The nanobody covered a mostly helical surface of a Roseobacteraceae monooxygenase, where a small hydrophobic patch adjoined acidic side chains and a pair of arginines.

Target sequence: MITEIVTFKVPRTMPREAVLEAFEDSAAAWRAHPKLRRKAYLFDAEAGIAGGVYSWDSIADAKAAHGEDFLARVERVFGSRPTFQYFETPLIVENARDAG

Starting nanobody: EVQLVESGGGVVQPGGSLRLSCAASGFTISKRFMYWYRQAAGIERELIAAIYKGGYTSYVDSVKGRFTISRDNSENTMYLQMNSLRAEDTGLYYCATDKDPNSPSDEDYWGQGTLVTVSS

Backbone model:
Amino acid sequence: MITEIVTFKVPRTMPREAVLEAFEDSAAAWRAHPKLRRKAYLFDAEAGIAGGVYSWDSIADAKAAHGEDFLARVERVFGSRPTFQYFETPLIVENARDAG
Amino acid sequence: EVQLVESGGGVVQPGGSLRLSCAASGFTISKRFMYWYRQAAGIERELIAAIYKGGYTSYVDSVKGRFTISRDNSENTMYLQMNSLRAEDTGLYYCATDKDPNSPSDEDYWGQGTLVTVSS
Repeated sequence: MITEIVTFKVPRTMPREAVLEAFEDSAAAWRAHPKLRRKAYLFDAEAGIAGGVYSWDSIADAKAAHGEDFLARVERVFGSRPTFQYFETPLIVENARDAG
Repeated sequence: EVQLVESGGGVVQPGGSLRLSCAASGFTISKRFMYWYRQAAGIERELIAAIYKGGYTSYVDSVKGRFTISRDNSENTMYLQMNSLRAEDTGLYYCATDKDPNSPSDEDYWGQGTLVTVSS
């Protein structure tokens, strides 16, 4: 299990609604992705940073999904180049909530 | 099927203005991110402007304040108003939109391009 953290800068003039629109626009492809286990979208409006936390079986799967097409898309939409961090994920805690 | 057709290119003097059009068919432009790219001779296409589904617009620094992207959803047409044109603005101008994530095609959609020449 691999956790991939992707971050990139967001323009100061880009409103929250436009950022969220761009997130939702990409979500269909990620929902259909055959190897992605989970993605959480990240946004810090004060720092001007957006990104995603991805769960994969391998670094190879993560890198294949984040090739040149992905880089070009982030630059087109947000005007910046992403940074990637990879972590082995030896333990996951998930809390079940039956009385939610 | 998706098609993009640019028009409005031509020859213009430095400091002049030109308006490009991108007529779209096979999809609704307000439901997609739309882009203008340009390509000077011997270099790769560069993104110059974008308009989002919700109408947010963005520009590269070299065209900010001179170029304006807009659209008319009733005509399904995107525009690029180019003012204060310079010799370095010469090139082929393309409109584009992102590939369909549910389509078997791996390629974004591009028009054929329209030529803009800024000459003294």

Numbering is sequential along each chain, with no antibody scheme applied. The binder's CDR2 lay over target M14, A18 and E21, its CDR1 reached D25 and R76, and its CDR3 paired charges with D69, R73 and R76. All structures and binding effects here are computed, not measured, and may be mistaken. Each variant was built on and compared with the baseline, meaning the best design up to that point.

## Variant 1: Y56L, D98S

Y56L with D98S in the binding loops was predicted to disfavor binding. Binder Y56 had rested on target M14, P15 and A18, while binder D98 had formed salt bridges with target R73 and R76. The variant had no reliable pose, and either the lost ring or the lost charge could have been responsible.

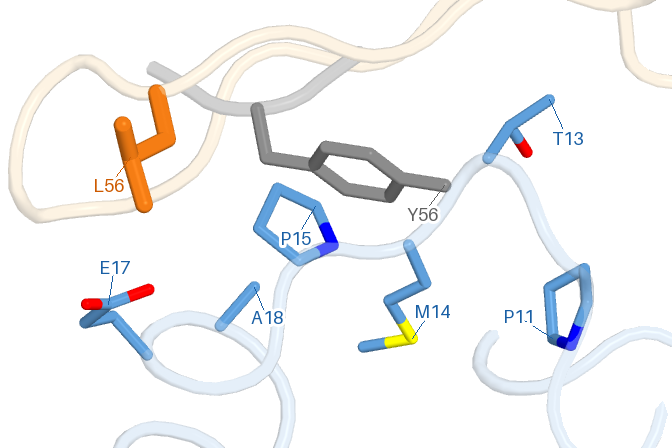
Y56L near target M14, P15 and A18, with the old side chain gray, the new one orange and target residues blue. These views use one predicted model apiece and draw its polar contacts as dashes; only those that persist from model to model count as bonds in the text.

## Variant 2: F33V

For F33V, predicted binding worsened. This CDR1 phenylalanine had lain against target E21, A22 and D25. Valine may be too short to span that stretch of helix, though no dependable pose showed it.

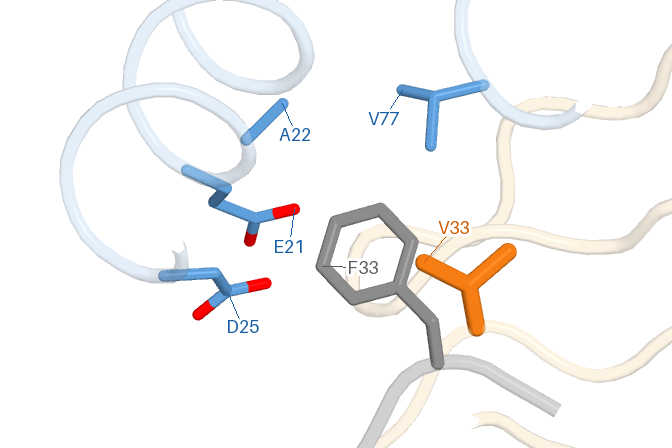
F33V beside target E21, A22, D25 and V77.

## Variant 3: P101F

Variant P101F was modelled as roughly equivalent to the baseline. In CDR3, the ring kept proline's contact with target A29 and also reached R73. The extra contact brought no clear benefit, so proline stayed.

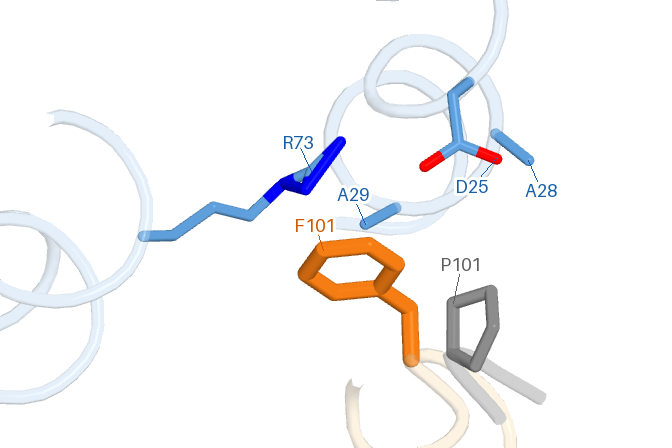
P101F among target D25, A28, A29 and R73.

## Variant 4: F33H

F33H left predicted affinity below the baseline. Histidine kept a ring, but a smaller, more polar one that perhaps packed less well along target E21, A22 and D25. Its actual placement was uncertain.

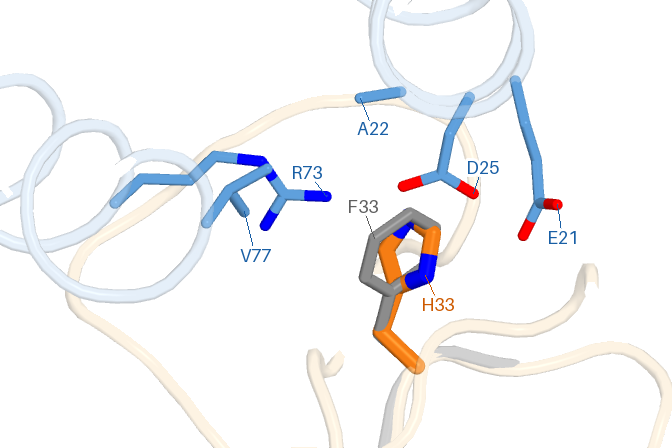
F33H overlaid on the baseline pose, near target E21, A22 and D25.

## Variant 5: Y35R

In silico, Y35R's affinity declined relative to the baseline. The CDR1 tyrosine had packed against target R76. Arginine would put like charges side by side, a plausible penalty, although the complex could not be modelled confidently.

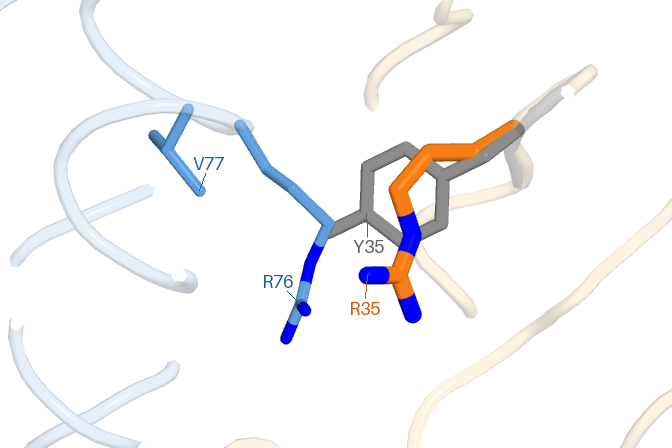
Y35R overlaid on the baseline pose, near target R76 and V77.

## Variant 6: I29V, K31F, Y56R

Together, I29V, K31F and Y56R were predicted to disfavor binding. Binder I29 and K31 had made no consistent target contact, so suspicion falls on replacing Y56 with a charge over the hydrophobic patch. With no trustworthy pose, effects on CDR1's shape remained possible too.

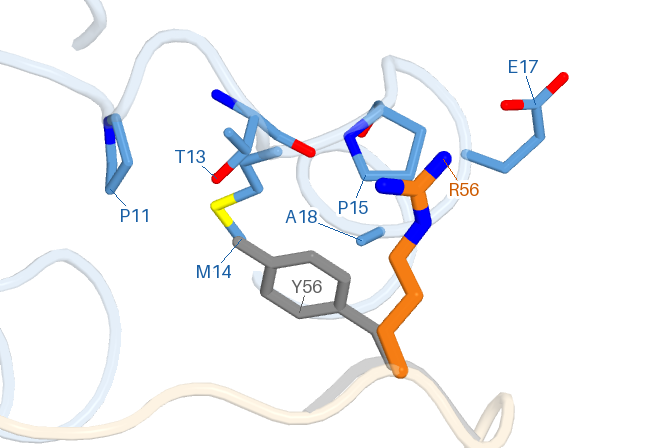
Y56R overlaid on the baseline pose, near target M14, P15 and A18.

## Variant 7: Y52G, K53R, D108L

With Y52G, K53R and D108L, computed binding worsened. Binder Y52 had touched target M14, A18, E21 and V77, hydrogen bonding to the V77 backbone. Binder K53 and D108 had paired with target D25 and R76, respectively. Glycine may have left a cavity, but the pose was unresolved and the swaps' effects inseparable.

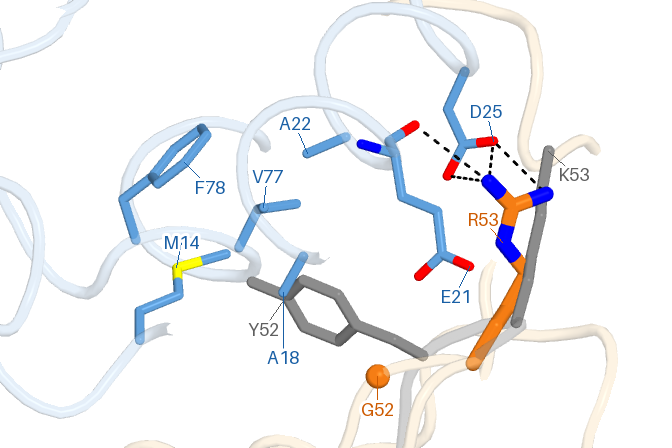
K53R and Y52G near target M14, E21, D25 and V77.

## Variant 8: Y52V, Y56L

Variant Y52V/Y56L behaved as a compromised binder in the prediction. Both CDR2 tyrosines had covered target M14 and A18. No convincing pose emerged, but the result suggests that hydrophobicity alone could not replace the pair.

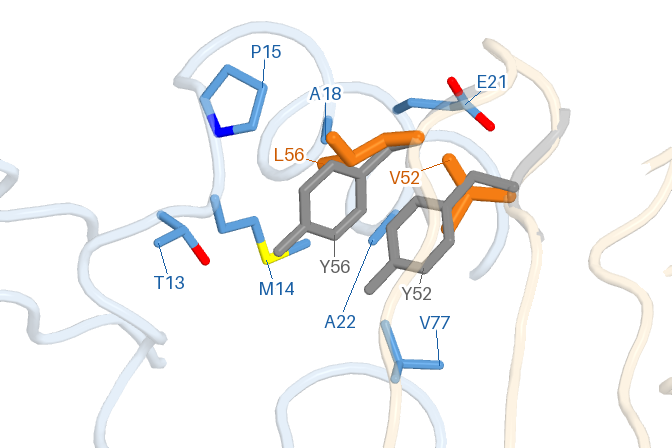
Y52V and Y56L overlaid on the baseline pose, near target M14, A18 and E21.

## Variant 9: F33R, Y52N, P104L

F33R, Y52N and P104L raised predicted affinity over the baseline. Binder R33 formed a salt bridge with target D25 and touched V77, despite lying near positive R73. Binder N52 gave up tyrosine's broad packing but hydrogen bonded to target E21. Binder L104 settled against target S26, A29 and W30, where proline had made no lasting contact.

Elsewhere, binder Y35 gained a hydrogen bond to target R76, binder D106 met target D69, and binder D98 no longer sat close to the target's like-charged D25. Polar pairing and new hydrophobic burial may both have helped. All three swaps were carried forward.

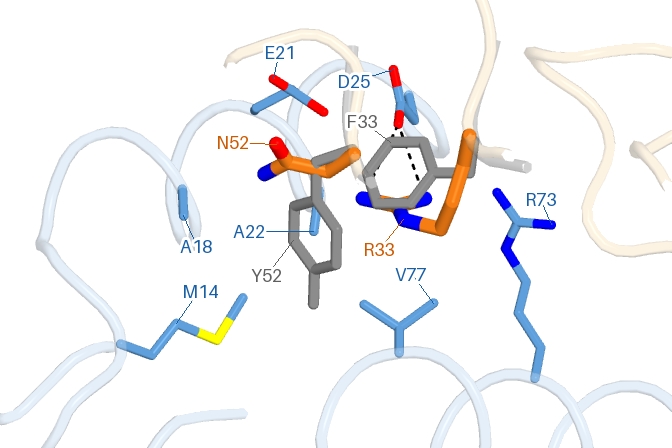
F33R and Y52N among target E21, D25, R73 and V77.

## Variant 10: Y56R, N102F

In silico, affinity with Y56R and N102F fell far below the new baseline. Binder Y56 had covered the hydrophobic patch, while binder N102 had touched target A28 and shared a backbone hydrogen bond with A29. Either site could have suffered, and no reliable pose told them apart.

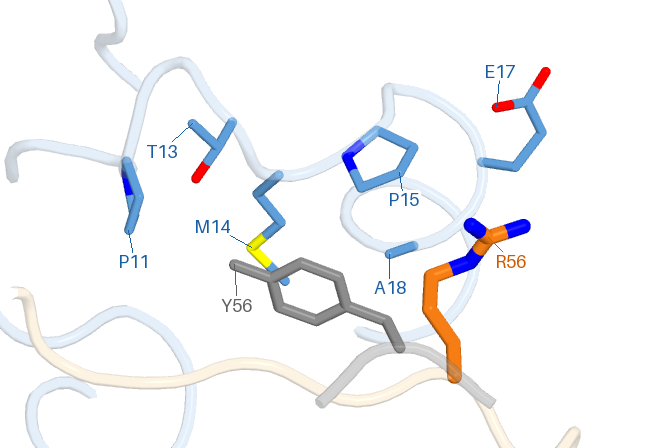
Y56R beside target T13, M14, P15 and A18.

## Variant 11: Y56L

Y56L alone in CDR2 was predicted to strongly disfavor binding. This isolated the tyrosine's importance. The variant could not be placed with confidence, but branched leucine probably failed to match the flat ring's coverage of target M14, P15 and A18.

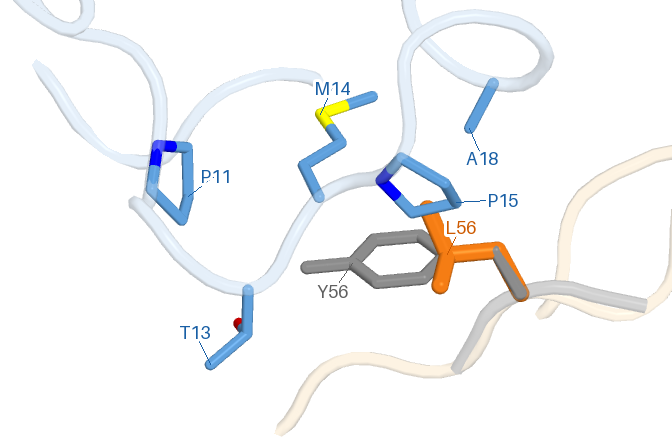
Y56L overlaid on the baseline pose, near target M14, P15 and A18.

## Variant 12: Y56V, D98Y, N102K

For Y56V, D98Y and N102K, modelled binding worsened sharply. The binder lost its ring over target M14 and an acid paired with target R73 and R76, while the side chain beside target A28 also changed. The first two losses seem the likelier causes, though the pose was uncertain.

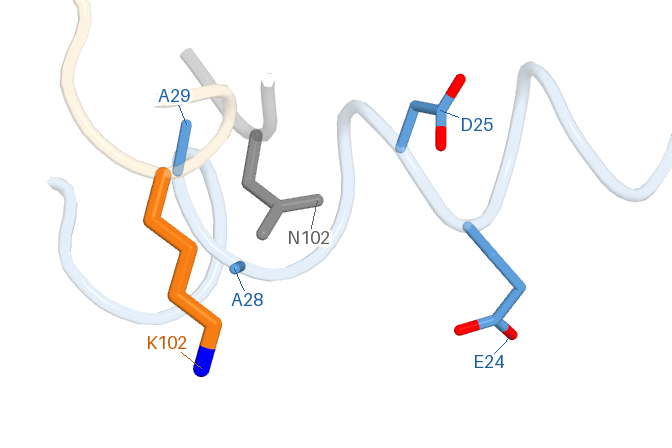
N102K overlaid on the baseline pose, near target E24, D25, A28 and A29.

## Variant 13: K53Y, D98R, L104F

Variant K53Y/D98R/L104F was modelled as a severely compromised binder. K53Y removed a charge paired with target D25, D98R reversed the one facing target R73 and R76, and L104F added bulk beside target W30. Mismatched charges are a reasonable guess, with no dependable pose to confirm it.

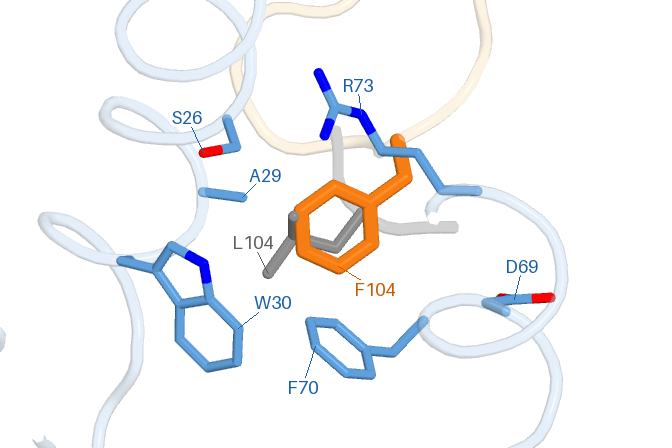
L104F among target S26, A29, W30 and R73.

## Variant 14: D108L

D108L lifted predicted affinity far above the baseline. This CDR3 position traded a salt bridge with target R76 for packing against it. Binder D106 gained contact with target A72, while framework Y37 lost a hydrogen bond to R76.

Exposed salt bridges often contribute little because both partners must shed water, and arginine offers nonpolar surface that leucine may have used better. The swap was kept, although it had also been part of the weaker-ranked variant 7.

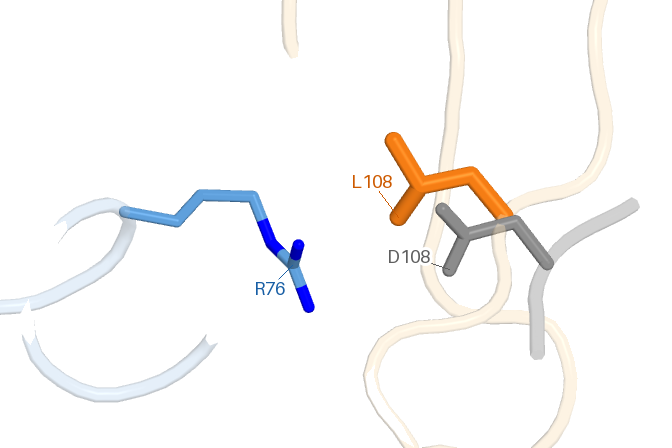
D108L beside target R76.

## Variant 15: R33D, D106Q

In silico, the R33D/D106Q variant's affinity declined steeply. In this baseline, binder R33 contacted only target V77, while binder D106 touched target D69 and A72 and made a backbone hydrogen bond to R76. An aspartate at 33 may have been repelled by target E21 and D25, but the pose was unresolved and neither swap was tested alone.

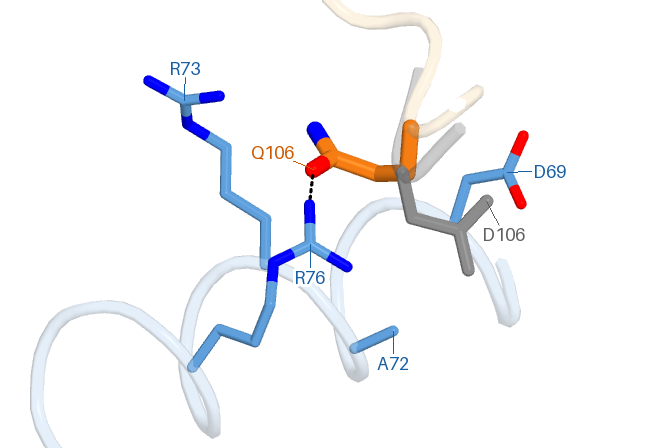
D106Q among target D69, A72, R73 and R76.

## Variant 16: N102K

N102K in CDR3 had an essentially neutral predicted influence on binding. By now the asparagine only grazed target D25, A28 and A29, and lysine likewise just brushed D25 and A29. That fit a peripheral position, and the baseline stood.

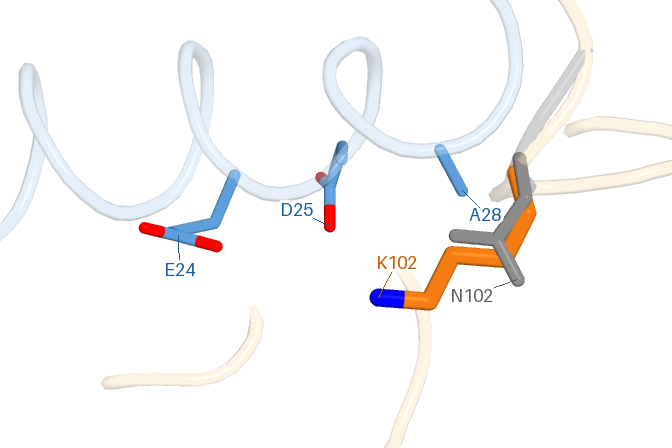
N102K near target E24, D25 and A28.

## Variant 17: L104F, D106T, L108H

With L104F, D106T and L108H, predicted binding became much worse. Binder F104 kept target A29 and W30 and added R73, binder H108 still met target R76, and binder N102 regained target A28. Binder T106 retained target D69 but lost A72 and the backbone bond to R76. Those losses, or histidine's polarity, may have mattered, but the contacts do not fully explain so large a drop.

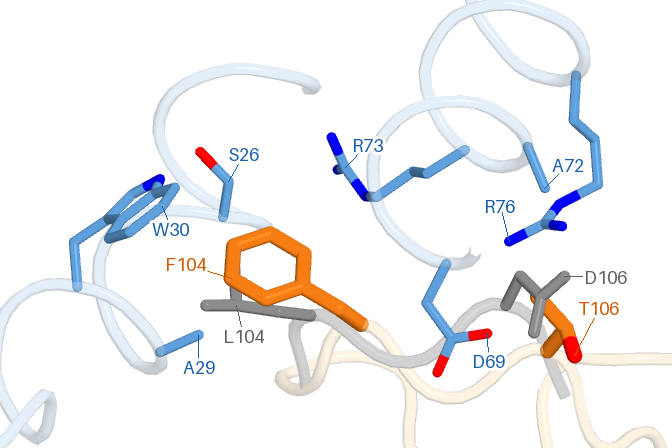
L104F and D106T among target A29, W30, D69, R73 and R76.

## Variant 18: P101Y, D106S

Variant P101Y/D106S behaved as an improved binder in the prediction. Where proline had skimmed target D25 and R73, binder Y101 lay against D25 and made a backbone hydrogen bond with target A29. Binder S106 replaced a like-charge encounter with target D69 with hydrogen bonds, losing A72 but keeping the backbone bond to R76.

Binder L104 also reached target H33 and A65, and binder Y37 took over from Y35 in hydrogen bonding to target R76. Relieved repulsion and a better-seated CDR3 could each have contributed. Both swaps were kept.

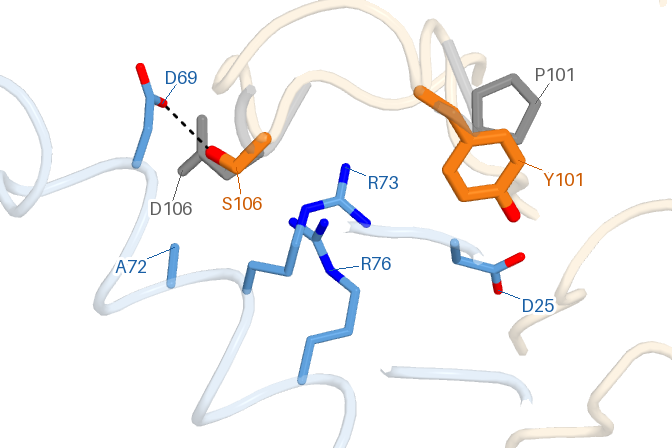
D106S and P101Y among target D25, D69, R73 and R76.

## The best design and what the target favored

The overall best design carried F33R, Y52N, P101Y, P104L, D106S and D108L. It had a confidently modelled interface and was predicted to bind far better than the start.

Final nanobody: EVQLVESGGGVVQPGGSLRLSCAASGFTISKRRMYWYRQAAGIERELIAAINKGGYTSYVDSVKGRFTISRDNSENTMYLQMNSLRAEDTGLYYCATDKDYNSLSSELYWGQGTLVTVSS

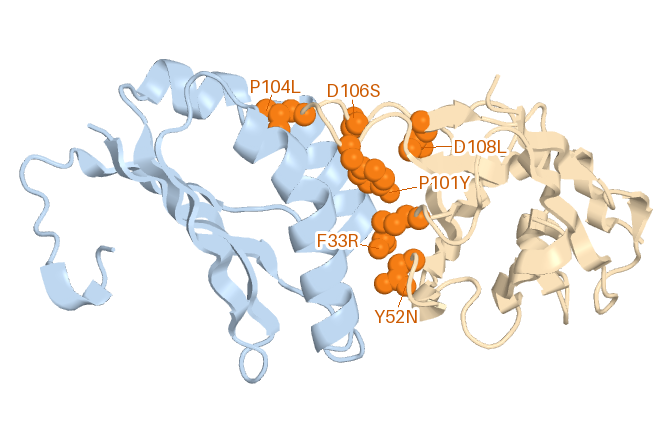
The final complex, with the target pale blue, the binder pale orange and side chains that differ from the start as orange spheres.

The predictions favored tyrosine at binder position 56, over target M14, P15 and A18, and leucine at 108, against target R76. Single swaps supported both. Binder Y35, Y37, L47 and the acidic D98 completed the setting around R76.

Evidence from combined swaps pointed to polar partners for the target's acids: binder N52 for E21, K53 for D25, and a small, neutral S106 for D69. It also supported leucine at 104 against target A29 and W30, tyrosine at 101 over target D25, and a long arginine at 33 reaching target V77.

The predictions argued against replacing binder Y56, shrinking position 33 to valine or histidine, or putting arginine at 35 beside target R76. Every variant that removed the binder's D98 also fared worse, though always alongside other swaps.